Side-chain replacements in a nanobody against a Schlafen AlbA-2 protein

The target is a bacterial Schlafen AlbA-2 domain-containing protein. The site is a largely helical surface, with exposed aromatic rings among acidic side chains and a charged loop nearby.

Target sequence: MKDEYELYLQNSDSVTVSEMKLKDLKNLIATGESSFLEFKHKVASPEKIAKEMVAFANTNGGRILIGVDDNGDIVGIESYYEEEFWLRQAAEDVCVPALNINIEMVHAGKKDVMIVEIPESENKPIAVKGDSKRSVYIRQNDENIIATDDRVEILKNKTSATGVTFEYGEREQQLFRFLNEYGDITIERFSIISNITTYRAERILVDMASAGVLDTYEQKGVVHYTFSHKNS

Starting nanobody: DVQLVESGGGLVQAGGSLRLSCAASGFTLSDYTMYWGRQAPGKGREWVSGIMRTSSFKAYASSVKGRFTISRDNAKNTLYLQMNNLKPEDTALYYCARRGPDYGSPEFYWGQGTQVTVSS

Predicted starting complex, target first:
Amino acid sequence: MKDEYELYLQNSDSVTVSEMKLKDLKNLIATGESSFLEFKHKVASPEKIAKEMVAFANTNGGRILIGVDDNGDIVGIESYYEEEFWLRQAAEDVCVPALNINIEMVHAGKKDVMIVEIPESENKPIAVKGDSKRSVYIRQNDENIIATDDRVEILKNKTSATGVTFEYGEREQQLFRFLNEYGDITIERFSIISNITTYRAERILVDMASAGVLDTYEQKGVVHYTFSHKNS
Amino acid sequence: DVQLVESGGGLVQAGGSLRLSCAASGFTLSDYTMYWGRQAPGKGREWVSGIMRTSSFKAYASSVKGRFTISRDNAKNTLYLQMNNLKPEDTALYYCARRGPDYGSPEFYWGQGTQVTVSS
Repeated sequence: MKDEYELYLQNSDSVTVSEMKLKDLKNLIATGESSFLEFKHKVASPEKIAKEMVAFANTNGGRILIGVDDNGDIVGIESYYEEEFWLRQAAEDVCVPALNINIEMVHAGKKDVMIVEIPESENKPIAVKGDSKRSVYIRQNDENIIATDDRVEILKNKTSATGVTFEYGEREQQLFRFLNEYGDITIERFSIISNITTYRAERILVDMASAGVLDTYEQKGVVHYTFSHKNS
Repeated sequence: DVQLVESGGGLVQAGGSLRLSCAASGFTLSDYTMYWGRQAPGKGREWVSGIMRTSSFKAYASSVKGRFTISRDNAKNTLYLQMNNLKPEDTALYYCARRGPDYGSPEFYWGQGTQVTVSS
């Protein structure tokens, strides 16, 4: 029985064998898709898988399991060279800037799985190259969403070597009192309560999010700011 | 309009060589990742080789690796497949392809193909 998996590994310089055993793989799959984990039966297109790669790279990194369906069943890989080609095309040609990815194989009998590891990028924002437009995706829960302009700026500032600082004055006190009482705020609401322009309100909120004091989320197309839980 | 026209096929004895050409028009070849595929009579389509837009990565199906070489000449807007040490099982209709637009049809652009027949 000539094993195409073994021939692929012998002939590939760019893919390694995972130390993960089948039991460990099944345990990982059992945790479900999340902000760090995505399942794919196969690479449908470089453009579609690039959205996953970009979202992970812009957020906290993650893994894509190729050969696992939406139900968590291990269905395996049929064409190793072709799947690797699509993954490399996605990372190198479709993601801008290009991403470095790691591909590891887990041998699960006749149903092998690729683990594609996408590190958090040091060069955010990463975008998906389209025919005429670039789109920045971020990971929120188990979904990829298109980043708004404010979130793109926050991504740029988080990767900046200079960092972001702010002063704690009257407007910041008003903001924190509001956040303590109501939980979140929008740019428009902050502008109103502090009697400042929306431009000034935006700058204050973006600077605080960039410094890690605030986190953001999007609801109905509007960006909301809330206290960051990670640093408290 | 996007067009891909393959040429260079023919009848060749086993162990021989052929060089296939794919002339592209309606788009700039260097902006796209390009592919060769083949279809033997009564068989499904088989991916043969790909070359990334930057030419930084080339890949080949295991059945042709070491014998076939994909390349491109951007000045001539032409993709090539050099096929050496041909075997009877390489007999197929060979076509080049490019993926279609992100949100439109078709999913792939490809030509009508060029026939390669390898006799023993």

Structures and binding changes alike come from computer prediction, not from experiments. Numbering is sequential along each chain, with no antibody scheme.

Initially, binder Thr33, Tyr35, Trp47, Met52, Phe57 and Ala59 gather around target Phe85. Binder Arg53 and Arg99 form salt bridges with target Asp93 and Glu47, respectively. Each variant is made from and compared with the working design, meaning the best so far, and its replacements are kept only if it does better.

1. R53K, T54I, F57M and A59Y, all in CDR2, are predicted to impair binding. The variant cannot be placed reliably, so its contacts are unknown. Changing both the arginine paired with target Asp93 and the ring lying against target Phe85 and Arg88 may be responsible.

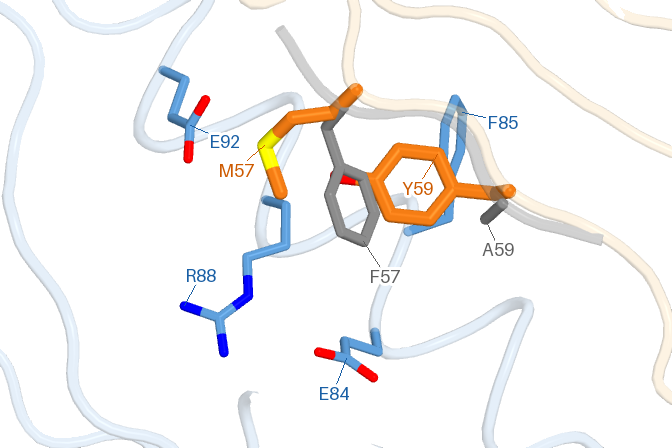
F57M and A59Y on the earlier pose near target Glu84, Phe85 and Arg88, with old side chains gray, new ones orange and target residues blue. Throughout, dashed lines are the polar contacts of just the one model drawn; the description keeps to bonds found in a majority of the models.

2. With G50I and R99E, computed binding goes down, and no dependable complex emerges. Glutamate would put a negative charge by target Glu47, while isoleucine adds bulk where glycine grazes target Phe85. Either could hurt.

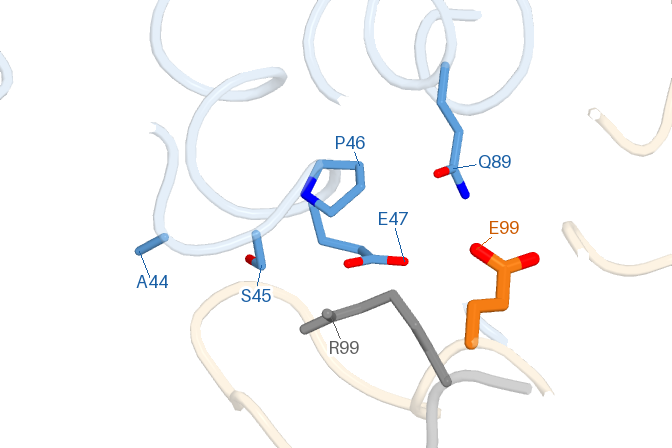
R99E overlaid on the earlier pose, near target Pro46 and Glu47.

3. R99P with P106G is predicted to improve binding and becomes the working design. Proline gives up the salt bridge to target Glu47 and only brushes target Gln89, while binder position 106 has no lasting contact either way. However, binder Tyr103 gains a backbone hydrogen bond with target Glu47 and packing against target Val94, suggesting that CDR3 settles differently.

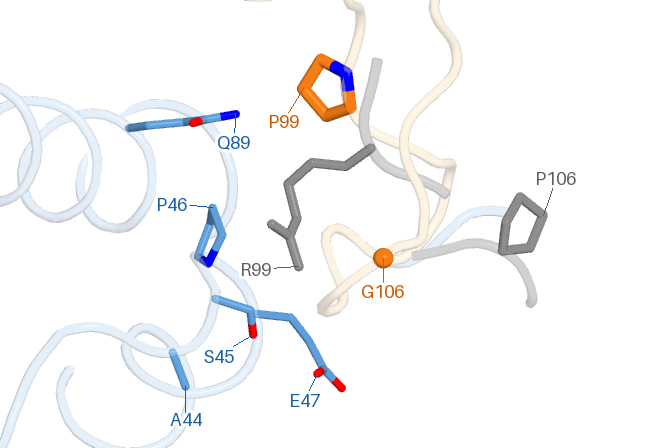
R99P and P106G, with target Pro46, Glu47 and Gln89.

4. Y35Q, G50D, G104N and F108W make a far poorer predicted binder, with no trustworthy placement. Binder Tyr35 and Phe108 both rest against target Trp86 beforehand. Disturbing that aromatic cluster, or putting aspartate beside target Phe85, could explain the loss.

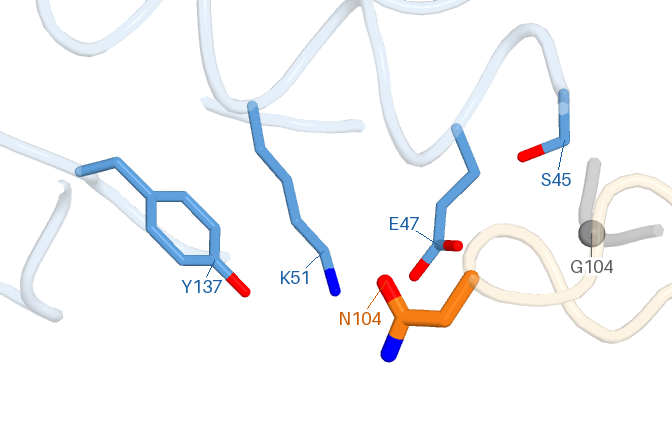
G104N on the earlier pose, near target Ser45, Glu47 and Lys51.

5. T33A, I51V, P101R and Y103S outperform the working design in silico and are kept. Alanine still packs against target Gln89 but loses the hydrogen bond to target Asp93, valine changes little, and serine surrenders the tyrosine's packing. Arginine lies along target Gly130 and Asp131. Indirect gains may outweigh the losses: binder Tyr32 hydrogen-bonds to target Asp131, and binder Pro99 settles against target Pro46 and Trp86.

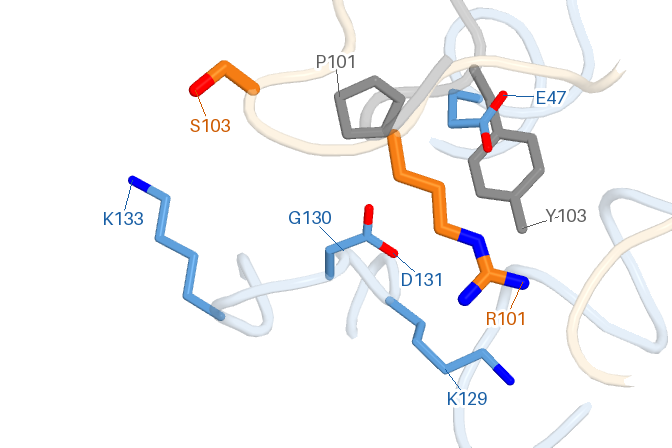
Y103S and P101R, with the old binder on the new pose, near target Glu47, Lys129 and Asp131.

6. A59S plus F108V is expected to hurt. Serine loses alanine's contact with target Phe85, and valine seems too short to reach target Ser45, Pro46 and Trp86 as the ring does. Hydrogen bonds to target Asp131 also disappear.

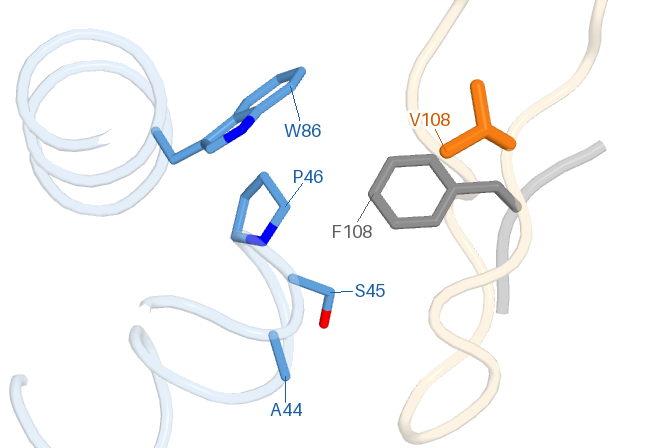
F108V beside target Ser45, Pro46 and Trp86.

7. T54R and D102R send computed binding sharply down, leaving the binding geometry uncertain. Binder Asp102 hydrogen-bonds to target Asp131 and Ser132 despite the nearby like charge. A long arginine may not fit that arrangement, although T54R could share the blame.

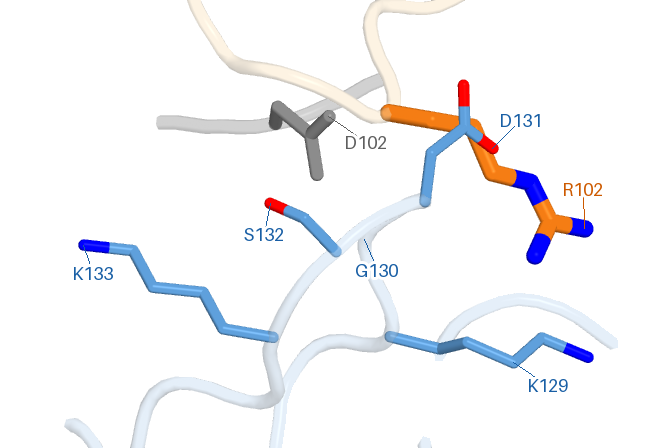
D102R on the earlier pose, near target Asp131, Ser132 and Lys133.

8. V51I, T54K, F57V and G104D underperform in silico. The clearest loss is the packing of binder Phe57 against target Phe85, which valine does not reproduce. The new aspartate only skims target Lys48 and Lys51, forming no salt bridge.

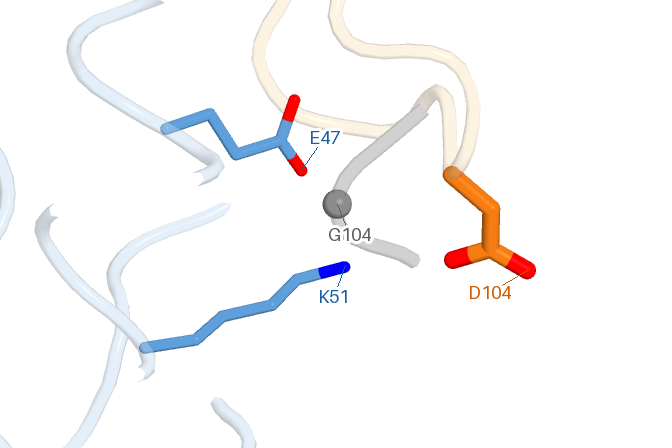
G104D near target Glu47 and Lys51.

9. Y35W, G50H, R53H and R98W are predicted to impair binding severely, and no convincing pose results. Larger rings may crowd target Phe85 and Trp86, and a short, mostly neutral histidine is unlikely to preserve the salt bridge to target Asp93.

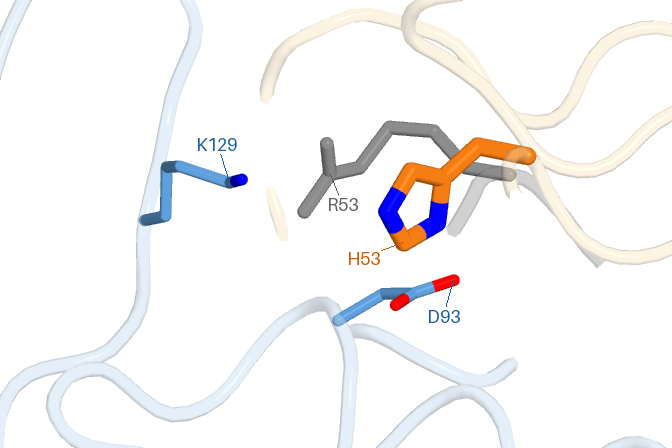
R53H on the earlier pose, with target Asp93 and Lys129.

10. R53P, S103P, G104Q and G106N give a much poorer predicted binder. Binder Pro103 reaches target Val128 and the glutamine hydrogen-bonds to target Tyr137, but binder position 53 loses its salt bridge and backbone hydrogen bond to target Asp93. Binder Arg101 picks up that aspartate, apparently without making up the difference.

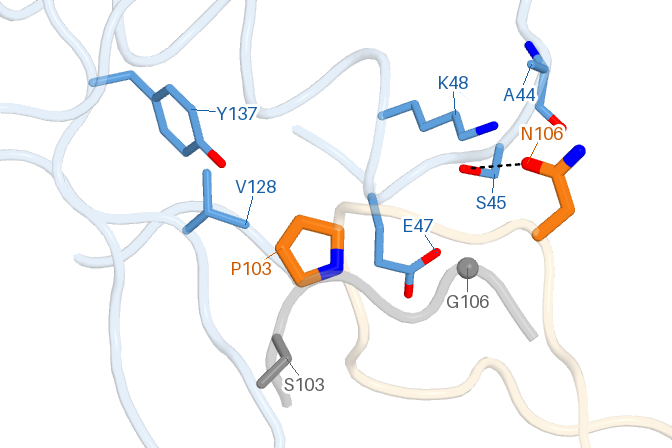
S103P and G106N, with the old binder on the new pose, near target Ser45, Lys48 and Val128.

11. With M52T, T54K, K58I and F108H, computed binding goes up, and all are carried forward. Threonine retains only target Gln89 among methionine's partners, histidine loses the old ring's packing, and the lysine and isoleucine make little or no contact. A smaller residue 52 may let CDR2 sit closer, since binder Ser56 now hydrogen-bonds to target Glu92 and binder Phe57 meets target Glu84.

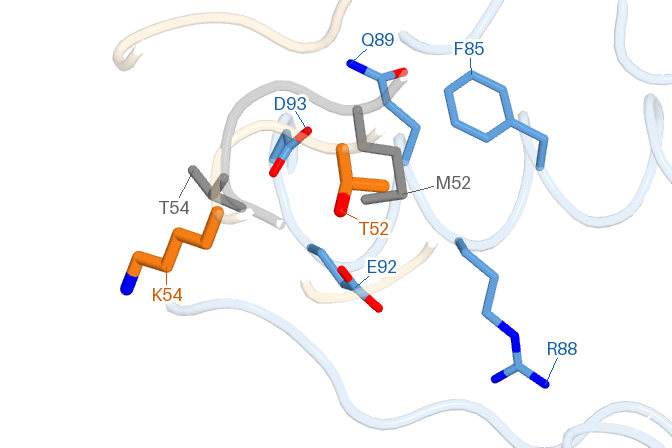
M52T and T54K near target Phe85, Gln89 and Asp93.

12. L29F alone is expected to help and joins the working design. Neither side chain contacts the target steadily, so the effect probably comes through the shape of CDR1. Binder Asp31 gains a salt bridge with target Lys129, binder Tyr32 recovers its hydrogen bond to target Asp131, and binder Thr52 packs against target Asp93.

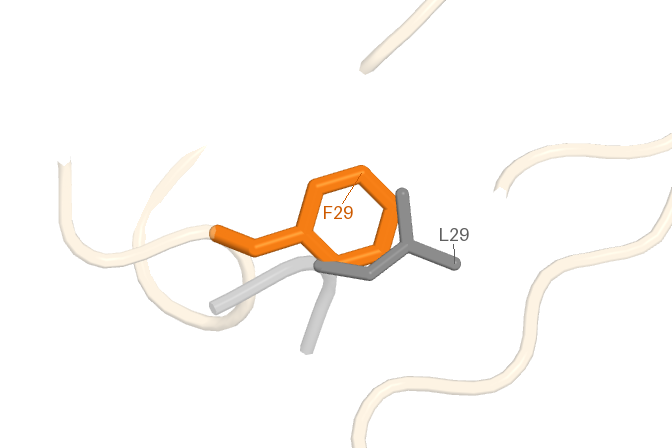
L29F, with no target residue close enough to draw.

13. F57L underperforms badly in silico. Leucine still touches target Phe85 and Arg88 but not Glu84, and the pose shifts, breaking the CDR1 links to target Lys129 and Asp131. The broad, flat ring apparently helps orient the whole nanobody.

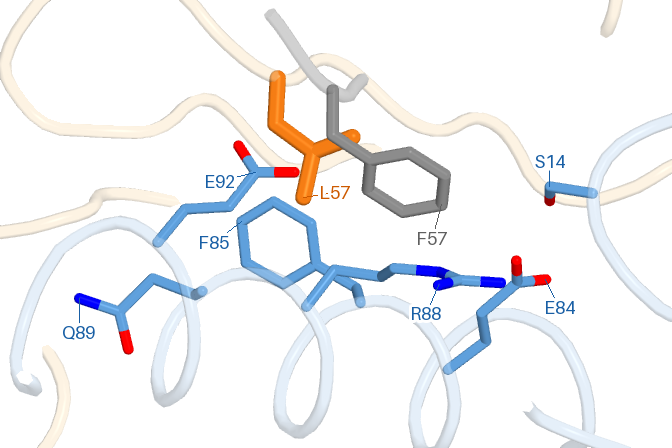
F57L with target Glu84, Phe85 and Arg88.

14. R101H is predicted to impair binding. Histidine keeps contact with target Val94 and hydrogen-bonds to target Gln89, but loses arginine's hold on target Lys129 and Gly130. The salt bridge from binder Asp31 goes too, so reach toward this loop seems to matter.

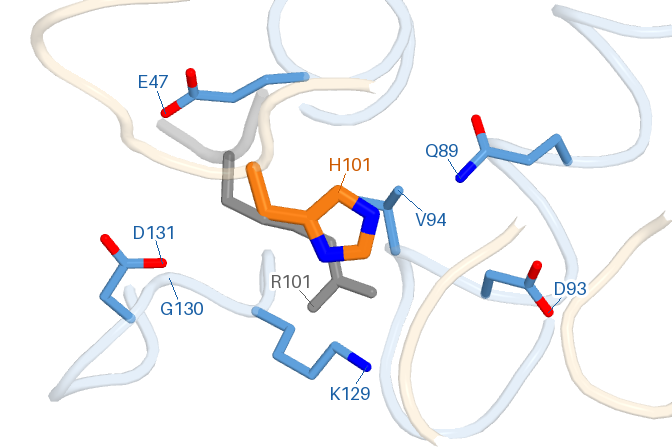
R101H near target Gln89, Val94 and Lys129.

15. After A33Y, M34W, R53E and G100K, computed binding falls steeply. Tyrosine makes extensive new contacts, while the tryptophan and lysine add almost none. Glutamate pairs with target Lys129, which binder Asp31 releases, and replaces attraction to target Asp93 with a like charge. That trade may outweigh the added packing.

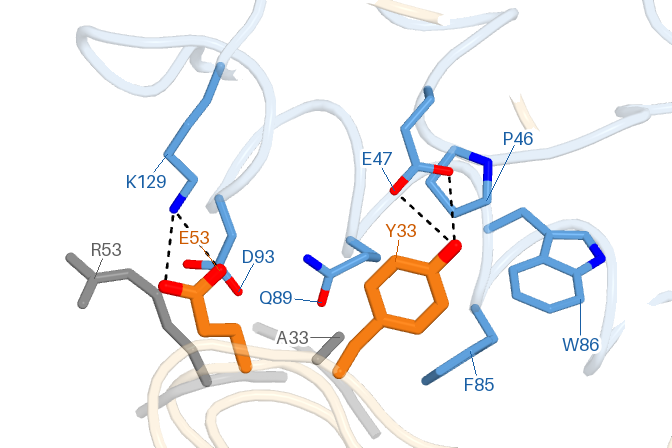
A33Y and R53E with target Phe85, Trp86, Asp93 and Lys129.

16. V51I, F57Y, R101I and G104D are expected to hurt greatly. Tyrosine preserves the ring's packing and adds a hydrogen bond to target Glu84, but binder Ile101 loses the bond to the backbone of target Lys129, and binder Asp31 again loses its salt bridge. This resembles R101H, though the contacts do not explain the larger drop.

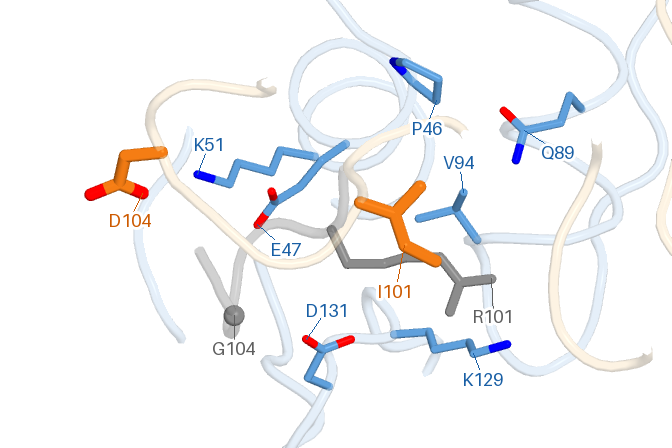
R101I and G104D near target Lys51, Val94 and Lys129.

17. P99Y with S103Y makes a far poorer predicted binder. Binder Tyr99 spreads over target Ser45, Pro46, Glu47 and Trp86, but binder Tyr103 loses serine's hydrogen bond to the backbone of target Asp131. CDR1 also lets go of that loop, suggesting that the bulk disrupts a more valuable polar network.

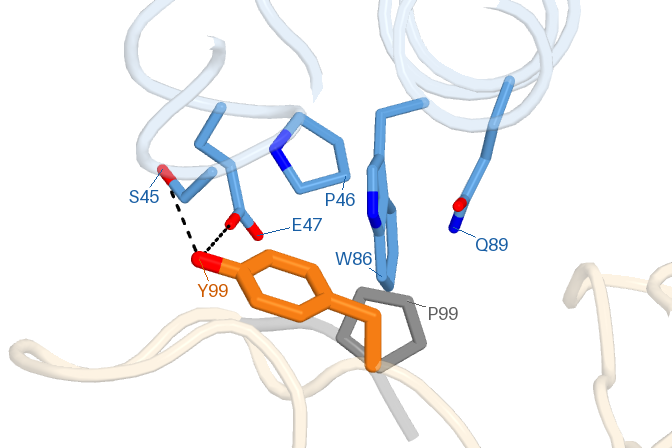
P99Y beside target Pro46, Glu47 and Trp86.

The best design overall is variant 12, a far better predicted binder than the start. It carries L29F, T33A, I51V, M52T, T54K, K58I, R99P, P101R, Y103S, P106G and F108H.

Final nanobody: DVQLVESGGGLVQAGGSLRLSCAASGFTFSDYAMYWGRQAPGKGREWVSGVTRKSSFIAYASSVKGRFTISRDNAKNTLYLQMNNLKPEDTALYYCARPGRDSGSGEHYWGQGTQVTVSS

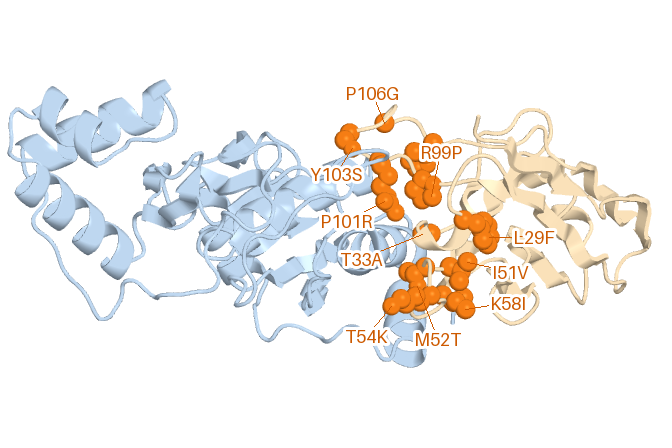
The final complex, with the target pale blue, the binder pale orange and side chains that differ from the start as orange spheres.

The predictions favor aromatic cover for target Phe85 and Trp86, supplied by binder Tyr35, Trp47 and Phe57 with support from Pro99 and His108. Beside it, they favor compact binder Ala33 and Thr52 against target Gln89 and a positive Arg53 facing target Asp93, though these positions change only in combinations. The target loop is held by binder Asp31 and a long Arg101 at target Lys129, and by binder Tyr32, Arg98 and a small Ser103 at target Asp131. Binder Asp102 ends up paired with target Lys51.

Single replacements give the firmest evidence, favoring phenylalanine over leucine at binder positions 29 and 57, and arginine over histidine at 101. Combined replacements argue more tentatively against replacing binder Gly50 or Arg53, or introducing tyrosines at 99 and 103 together. Above all, the predictions discourage extra packing that costs the polar links to target Asp93, Lys129 and Asp131.